# Binding a helix and its flanking loops on a DNA repair methyltransferase

How do you grip a surface where oily side chains lie right beside charged ones? On this site, a short helix displays leucine, phenylalanine and valine alongside lysine, arginine and glutamate, with a loop at either end. A binder has to cover the nonpolar patch while leaving the charges with water or a partner.

Our target is methylated-DNA--[protein]-cysteine S-methyltransferase from an Actinomycetes bacterium, and our binder is an 88-residue helical miniprotein. Every structure and every effect on binding here comes from computation, and none from experiment.

Target sequence: MKLEPRFLEKVANRAVKEGIADIVYSEFDTPLGRLLVAQSDKGVCLIVYPGENQHALLGRLSASLSPRIVLARDALAKTQSVINSYLEGRTSSLDIPVDLSLVTSEFGRRVLEKVSLVARGRVTSYGLLAQECGHPGAARAAGTALGRNPVPIVVPCHRVLPSTGIVGGYGGGSWRKQFLLELEGALPKS

Starting binder: SDREKADEISKKILEILDKDLTEEDYEKLEELLDQLFDMYKKYKKKLKKDKEEDEEDEDIIQFIKALQKKILIIIKKMIKVLERQKKD

Predicted starting complex, target first:
């Protein structure tokens, strides 16, 4: 007989419970595609969209935070439920702790902290965000920091638009940014 | 020694994972994994209780880390086995 996935999950969950693993990750289906989500004891530390290099991003996580990383689906069941309830429109709150330890730039961390204050259904611009971070005129640098957001969806980098209001680039593809803005009522549904 | 036992248990688990499993193999895997986890727990407990013998704490700390590494290696092996099974 073959090894069952549930046996691995049982062992991995025990490793997490006993404090043997520091970071857990899993993949699950969402309206935005099959996401890889990683979580530390401080909160969600990585979300990866389909088509992004999962191996490279997990490698960064291993090098920067902890090499004790484990695949543990059951340990992320609550996080999965909260994310999917939000993306499916069943809830309007996405209140999940976040761990921004992968963000090494002080400016980048400030940008992501400020964008986290933009409420559901609201948007800001790259220029205003840069100004709020103490760097007027640094709209391009703010855009770079947002593009490096390790925790999209929960840290709402999709809520930042050019001053024109046109939905532009997004690390997971512009359709995901438009999906989130429409879900949140910041853009009219097509 | 407990270190030699841990090495033997880990090696046996990895050998079982390299073959087609029987129900008896599943039972053996659970038993061997329980032994590794129980050993980890035992030494974590010992570390907390034996504050007065600080020099032995360094050897205990190293063994705890070795047990963590063995368990994580076994988990990685199980992931590889599951990936291989999808291709079959």
């Amino acid at each position: 007989m073959k090894l069952e996935p549930r046996f691995l999950e049982k062992v991995a969950n025990r490793a997490v419970k006993e404090g043997i693993a520091d970071i857990v990750y899993s993949e699950f289906d969402t309206p935005l595609g099959r996401l890889l989500v990683a979580q530390s004891d401080k909160g969600v530390c990585l979300i990866v969209y389909p088509g992004e290099n999962q191996h490279a991003l997990l490698g960064r996580l291993s090098a920067s935070l902890s090499p004790r990383i484990v695949l543990a689906r059951d340990a992320l069941a609550k996080t999965q439920s909260v994310i999917n309830s939000y993306l499916e429109g069943r809830t309007s709150s996405l209140d999940i702790p976040v761990d921004l330890s992968l963000v090494t730039s002080e400016f980048g961390r400030r940008v992501l902290e400020k964008v986290s204050l933009v409420a559901r259904g609201r948007v800001t611009s790259y220029g205003l965000l840069a100004q709020e971070c103490g760097h007027p005129g640094a709209a391009r640098a703010a855009g770079t920091a947002l593009g490096r957001n390790p925790v999209p969806i929960v840290v709402p980098c999709h809520r930042v638009l050019p001053s024109t209001g046109i939905v532009g680039g997004y690390g997971g593809g512009s359709w995901r940014k438009q999906f989130l803005l429409e879900l949140e009522g910041a853009l009219p549904k097509s | 020694s407990d270190r030699e036992k841990a090495d033997e248990i880990s090696k046996k688990i990895l050998e079982i994972l390299d073959k087609d499993l029987t129900e008896e193999d599943y039972e053996k895997l659970e038993e061997l994994l329980d032994q590794l986890f129980d050993m980890y727990k035992k030494y974590k407990k010992k570390l907390k209780k034996d504050k007065e013998e600080d020099e032995e704490d360094e050897d205990i700390i190293q063994f705890i880390k070795a047990l963590q590494k063995k368990i994580l290696i076994i988990i990685k092996k199980m992931i590889k086995v599951l990936e291989r099974q999808k291709k079959d």

The binder's second and third helices lie against the target's Leu3, Phe7, Leu8, Val11 and Ile20, with salt bridges to its Lys10, Arg14 and Glu18. Each variant adds one binder mutation to the running best, which is initially the starting design.

## The loops at either end of the site

Let's talk about p.Gln68Ile. It is predicted to hurt binding severely. Isoleucine still touches the target's Ile20, as glutamine does, but the pose shifts. The binder's Ile71 and Leu72 leave Ile20, and its Lys41 loses the salt bridge to the target's Glu18. New contacts, including binder Lys65 against Ile20, do not compensate. A branched, nonpolar side chain may fit poorly beside this loop, and we keep glutamine.

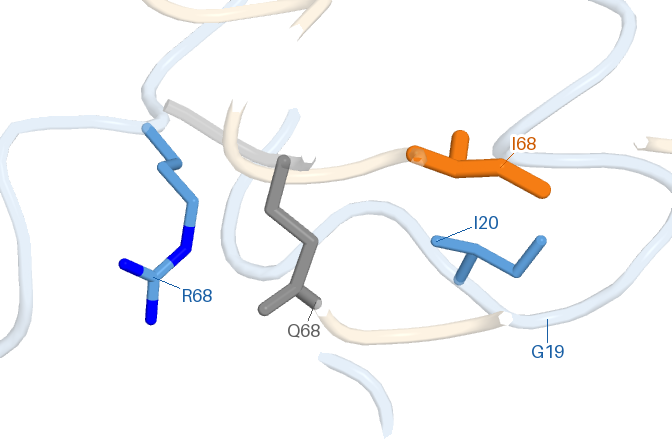
The binder's p.Gln68Ile, with the old side chain gray, the new one orange, and target Gly19, Ile20 and Arg68 blue. Throughout, dashed lines are the polar contacts of just the one model drawn; the discussion ignores those that don't recur across predictions.

Against the running best, p.Gln85Asp likely ties on binding. Glutamine rests against the target's Lys2 and Leu3 and hydrogen-bonds to the Leu3 backbone. The shorter aspartate keeps only the Lys2 contact, so that hydrogen bond seems dispensable. A tie leaves the running best unchanged.

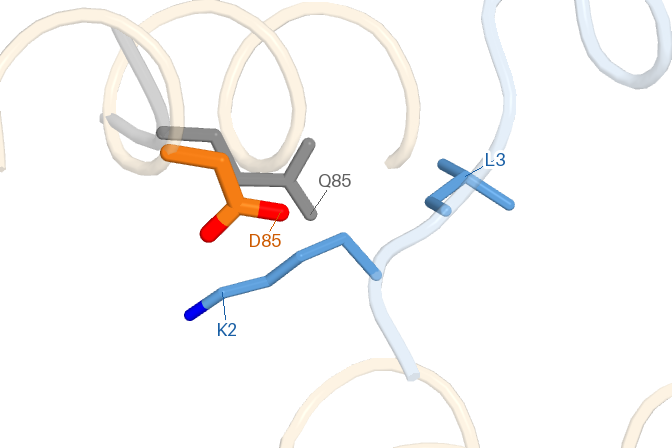
Binder mutation p.Gln85Asp beside target Lys2 and Leu3.

The mutation p.Leu21Trp appears to have no real effect on predicted binding. Like leucine, tryptophan in this binder loop covers the target's Met1 and Leu3 and makes a backbone-to-backbone hydrogen bond with Met1. Nearby, binder Leu17 loses target Leu3, and binder Tyr26 loses its bond to the target's Lys2 backbone. The extra bulk brings no evident return.

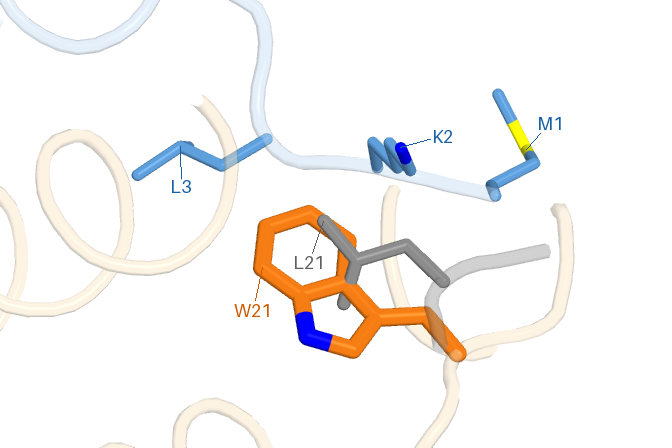
Binder mutation p.Leu21Trp with target Met1, Lys2 and Leu3.

## The target's Phe7 and Lys10

When p.Glu30Asp is applied, computed binding should persist about unchanged. Glutamate both leans on the target's Phe7 and forms a salt bridge with its Lys10. Aspartate, one carbon shorter, keeps the bridge but no longer reaches the ring, which suggests that this bit of packing contributes little.

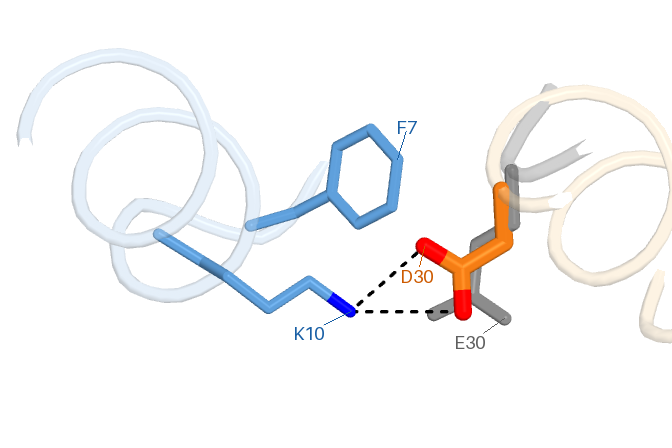
Binder mutation p.Glu30Asp near target Phe7 and Lys10.

With p.Glu30Gln introduced, the modelled affinity holds steady. The Phe7 contact goes again, and the salt bridge to the target's Lys10 becomes a hydrogen bond. A neutral polar partner apparently serves about as well as a charged one.

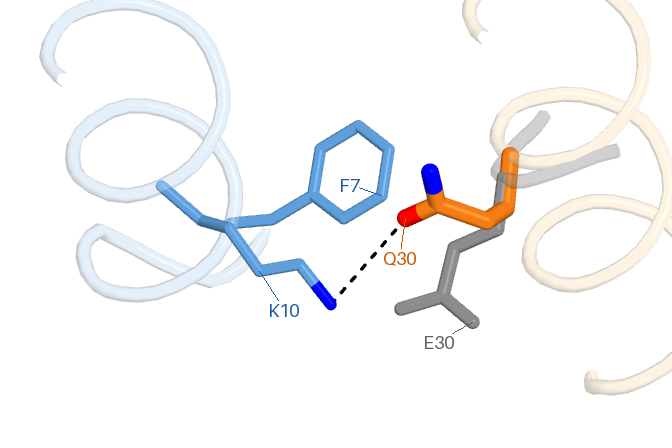
Binder mutation p.Glu30Gln near target Phe7 and Lys10.

## The N-terminus and the nonpolar patch

Now consider p.Leu21Ala. It is not expected to change binding appreciably. Alanine gives up leucine's packing on the target's Met1 and Leu3 but keeps the backbone bond to Met1. Binder Leu17 also loses Leu3, and binder Tyr26 loses its bonds to the backbone of target Lys2 and Glu4. With both tryptophan and alanine tolerated, size seems unimportant at position 21.

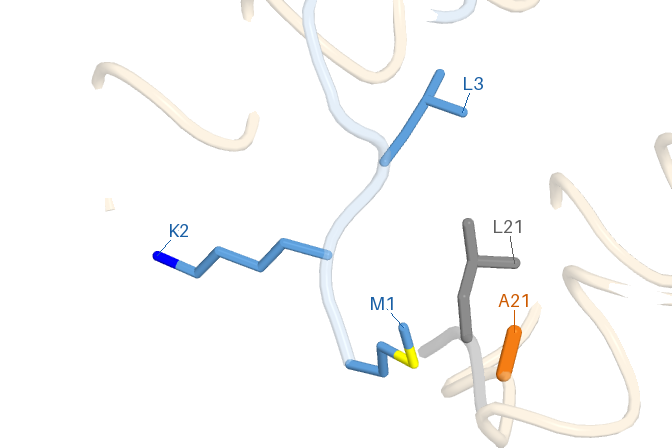
Binder mutation p.Leu21Ala with target Met1, Lys2 and Leu3.

Against the running best, p.Leu33Val is a predicted draw. Although smaller, valine still meets the target's Phe7 and Val11. Elsewhere, the binder's Tyr26 hydrogen bond to target Lys2 and its Lys41 salt bridge to target Glu18 disappear without apparent cost.

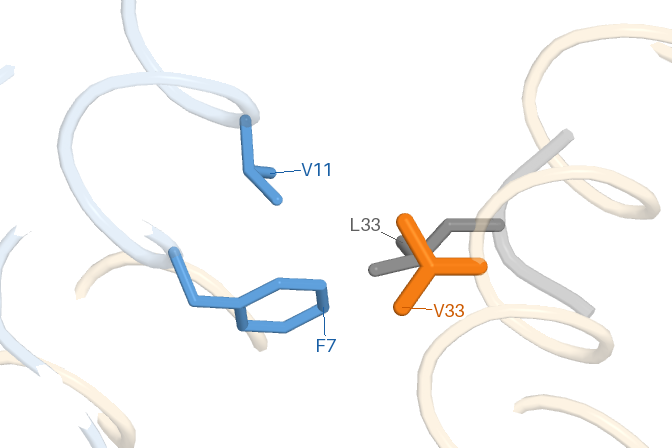
Binder mutation p.Leu33Val facing target Phe7 and Val11.

The mutation p.Ile79Met appears to improve binding in the model, and it joins the running best. Both side chains sit against the target's Leu8, and the only other change is that binder Tyr40 loses touch with target Glu18. The contacts therefore do not explain the gain. Perhaps the longer, unbranched methionine settles more comfortably against this nonpolar surface.

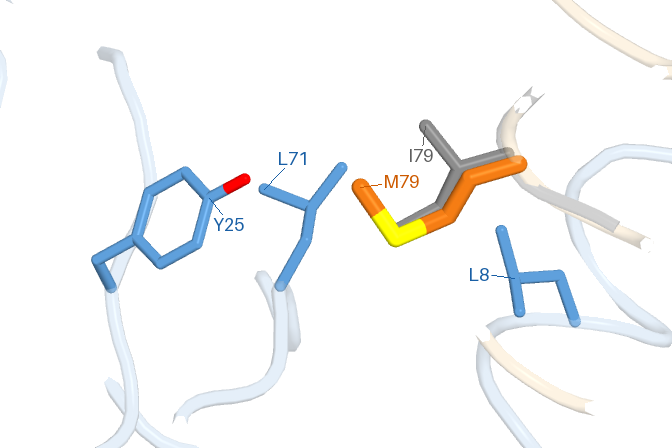
Binder mutation p.Ile79Met with target Leu8, Tyr25 and Leu71.

When we apply p.Leu82Met to that design, predicted binding stays level. Methionine covers the target's Leu3, Pro5 and Leu8, just as leucine does. One flexible nonpolar side chain seems to stand in for the other, and leucine stays.

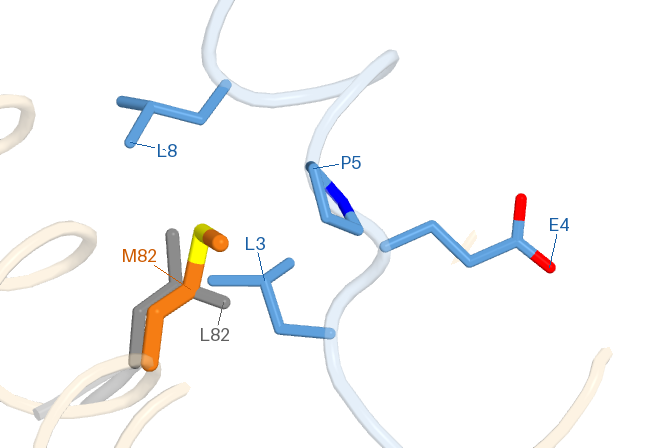
Binder mutation p.Leu82Met with target Leu3, Glu4, Pro5 and Leu8.

With p.Leu33Ile in place, the computed affinity barely moves. Isoleucine retains leucine's contacts with the target's Phe7 and Val11, while binder Ile75 slips off target Val70. Together with the valine result, this suggests that the patch accepts several aliphatic shapes.

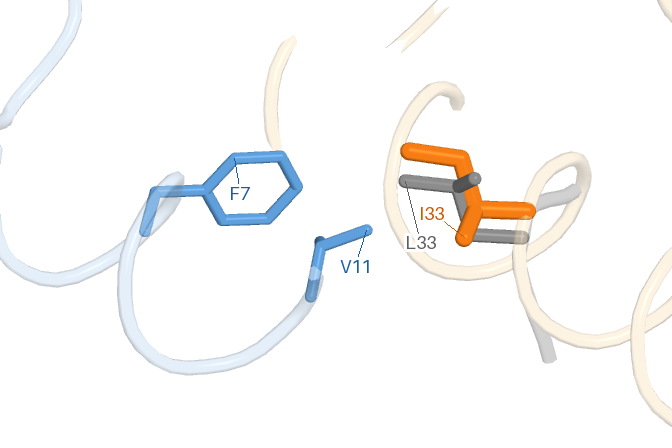
Binder mutation p.Leu33Ile facing target Phe7 and Val11.

## The polar periphery

Let's look at p.Asp18Glu. It makes no real difference to predicted binding. This position lies in the binder's first helix, and neither acid makes a lasting contact with the target, so the added carbon presumably has nothing to act on.

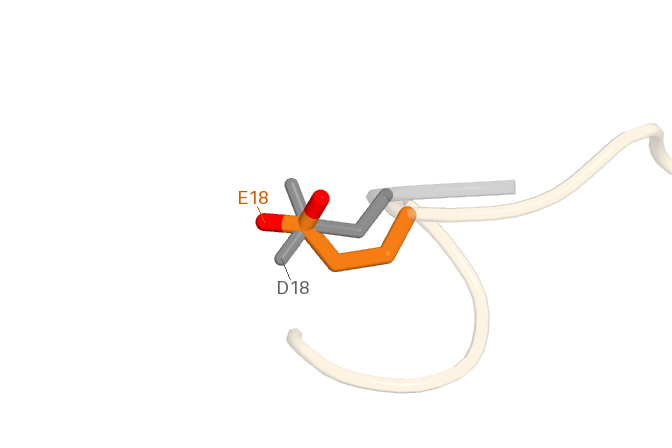
Binder mutation p.Asp18Glu, with no target residue close enough to be drawn.

Compared with the running best, p.Asp38Gln likely binds about equally. Aspartate forms a salt bridge with the target's Arg14, whereas glutamine only grazes it. Binder Lys41 also stops resting on target Glu18. The lost bridge may matter little because the binder's Asp34 still pairs with the same arginine.

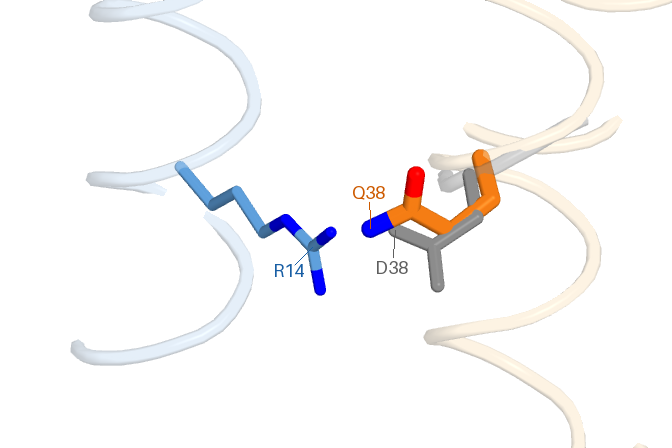
Binder mutation p.Asp38Gln beside target Arg14.

The mutation p.Asp34Glu appears to leave modelled binding where it is. The longer acid preserves the salt bridge to the target's Arg14, and binder Tyr40 regains contact with target Glu18. Arginine's flexibility probably accommodates either length.

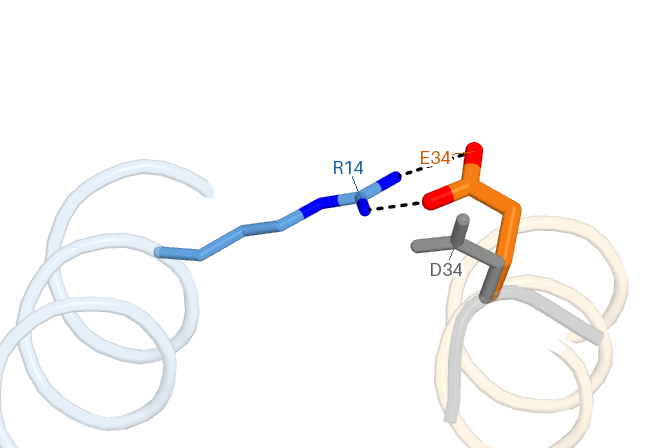
Binder mutation p.Asp34Glu beside target Arg14.

When p.Asp34Asn is applied, binding should remain much the same in the prediction. A hydrogen bond replaces the salt bridge to the target's Arg14, and binder Lys41 comes away from target Glu18. So either acid facing Arg14 can be neutralized on its own, though we have not removed both.

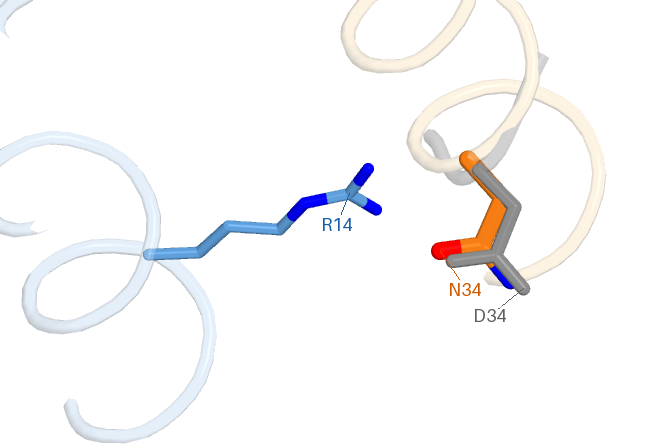
Binder mutation p.Asp34Asn beside target Arg14.

With p.Glu23Leu introduced, the expected affinity is essentially unchanged. Both side chains merely brush the target's Met1, and binder Glu30 loses its contact with target Phe7. Leucine probably sits too far out to bury much surface.

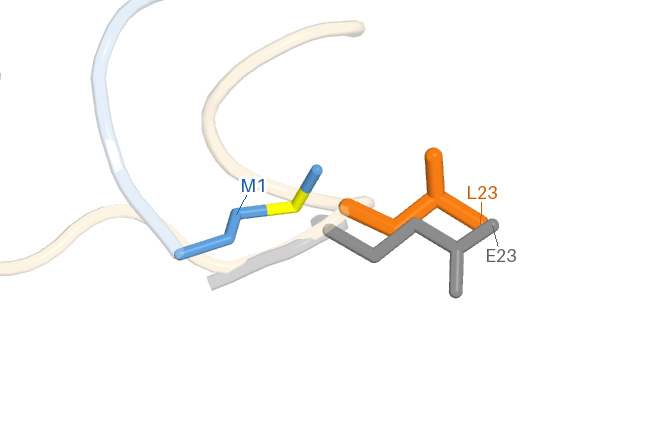
Binder mutation p.Glu23Leu near target Met1.

## The Gly19–Ile20 loop and the Leu3 corner

Let's talk about p.Tyr40Phe. It is predicted to help binding, and we carry it forward with Met79. Tyrosine lies against the target's Ile20, while phenylalanine covers Gly19 as well. Binder Gln68 gains a hydrogen bond to that glycine's backbone, although binder Lys41 loses contact with target Glu18. Removing the hydroxyl plausibly lets the ring sit closer to the loop and leaves its backbone available to the glutamine.

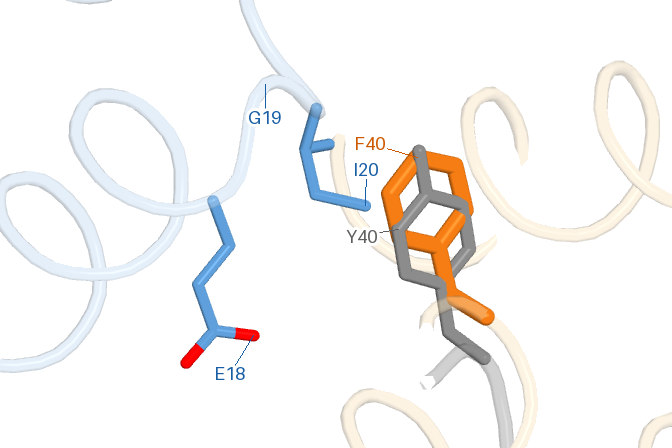
Binder mutation p.Tyr40Phe with target Glu18, Gly19 and Ile20.

Against this running best, p.Leu82Arg likely ties on binding. Arginine keeps leucine's contacts with the target's Leu3 and Pro5, gives up Leu8, and hydrogen-bonds to the Leu3 backbone. Binder Gln85 also gains a hydrogen bond with target Lys2. The new polar contacts may offset the lost packing, and again we keep leucine.

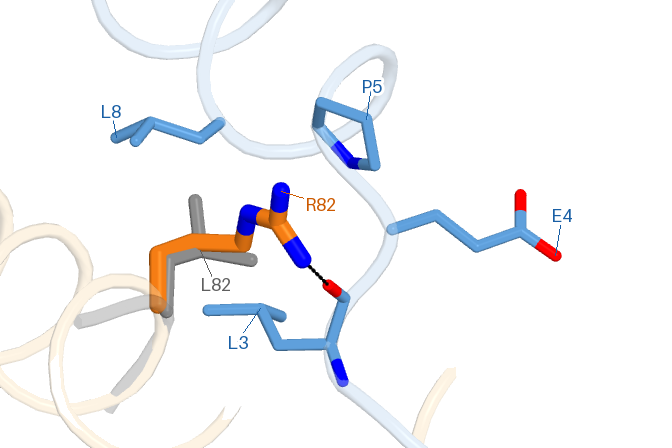
Binder mutation p.Leu82Arg with target Leu3, Glu4, Pro5 and Leu8.

The mutation p.Gln68Ser appears to impair predicted binding, so it is dropped. In the running best, glutamine hydrogen-bonds to the backbone of the target's Gly19 and Ile20 and lies against its Ile20 and Arg68. Serine hardly reaches the latter two and makes neither bond. Binder Phe40 also loses Gly19, though binder Lys41 returns to target Glu18. Recalling isoleucine, we can infer that this position needs both length and a polar tip.

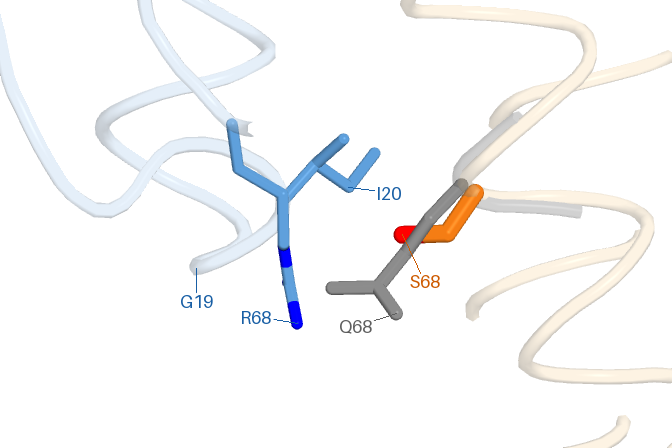
Binder mutation p.Gln68Ser with target Gly19, Ile20 and Arg68.

## The whole interface

The best design overall carries p.Ile79Met and p.Tyr40Phe. It is predicted to bind better than the starting design, and its interface is modelled with confidence.

Final binder: SDREKADEISKKILEILDKDLTEEDYEKLEELLDQLFDMFKKYKKKLKKDKEEDEEDEDIIQFIKALQKKILIIIKKMMKVLERQKKD

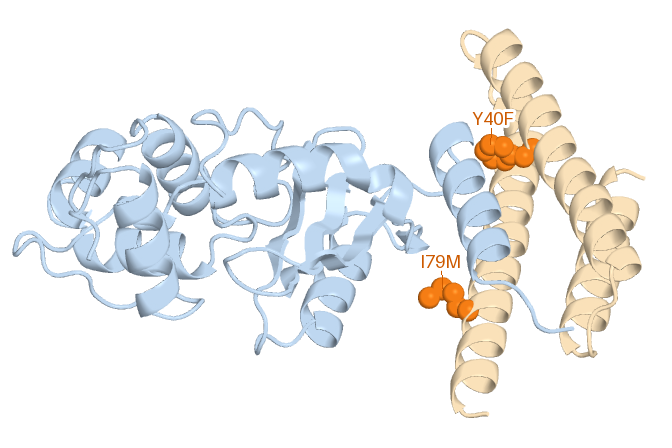
The final complex, with the target pale blue, the binder pale orange, and side chains that differ from the start as orange spheres.

So what does this target want? The predictions favor a continuous nonpolar face. The binder's Tyr26, Leu29, Leu33, Phe37, Ile71, Leu72, Ile75, Met78, Val81 and Leu82 cover the stretch from the target's Leu3 to its Ile20. Of these, only positions 33 and 82 are varied here: the former accepts valine or isoleucine, the latter methionine or even arginine. At binder position 79, the predictions prefer methionine, which in the final model reaches both Leu8 and Leu71 of the target.

Around the target's Gly19 and Ile20, they favor a ring without a hydroxyl at binder position 40 and a long, hydrogen-bonding glutamine at 68. Facing the target's Lys10 and Arg14, binder positions 30, 34 and 38 each accept an acid or an amide. Extra bulk at 21 or a nonpolar residue at 23 brings no predicted benefit. What to avoid is trading the binder's Gln68 for something short or for something branched and oily.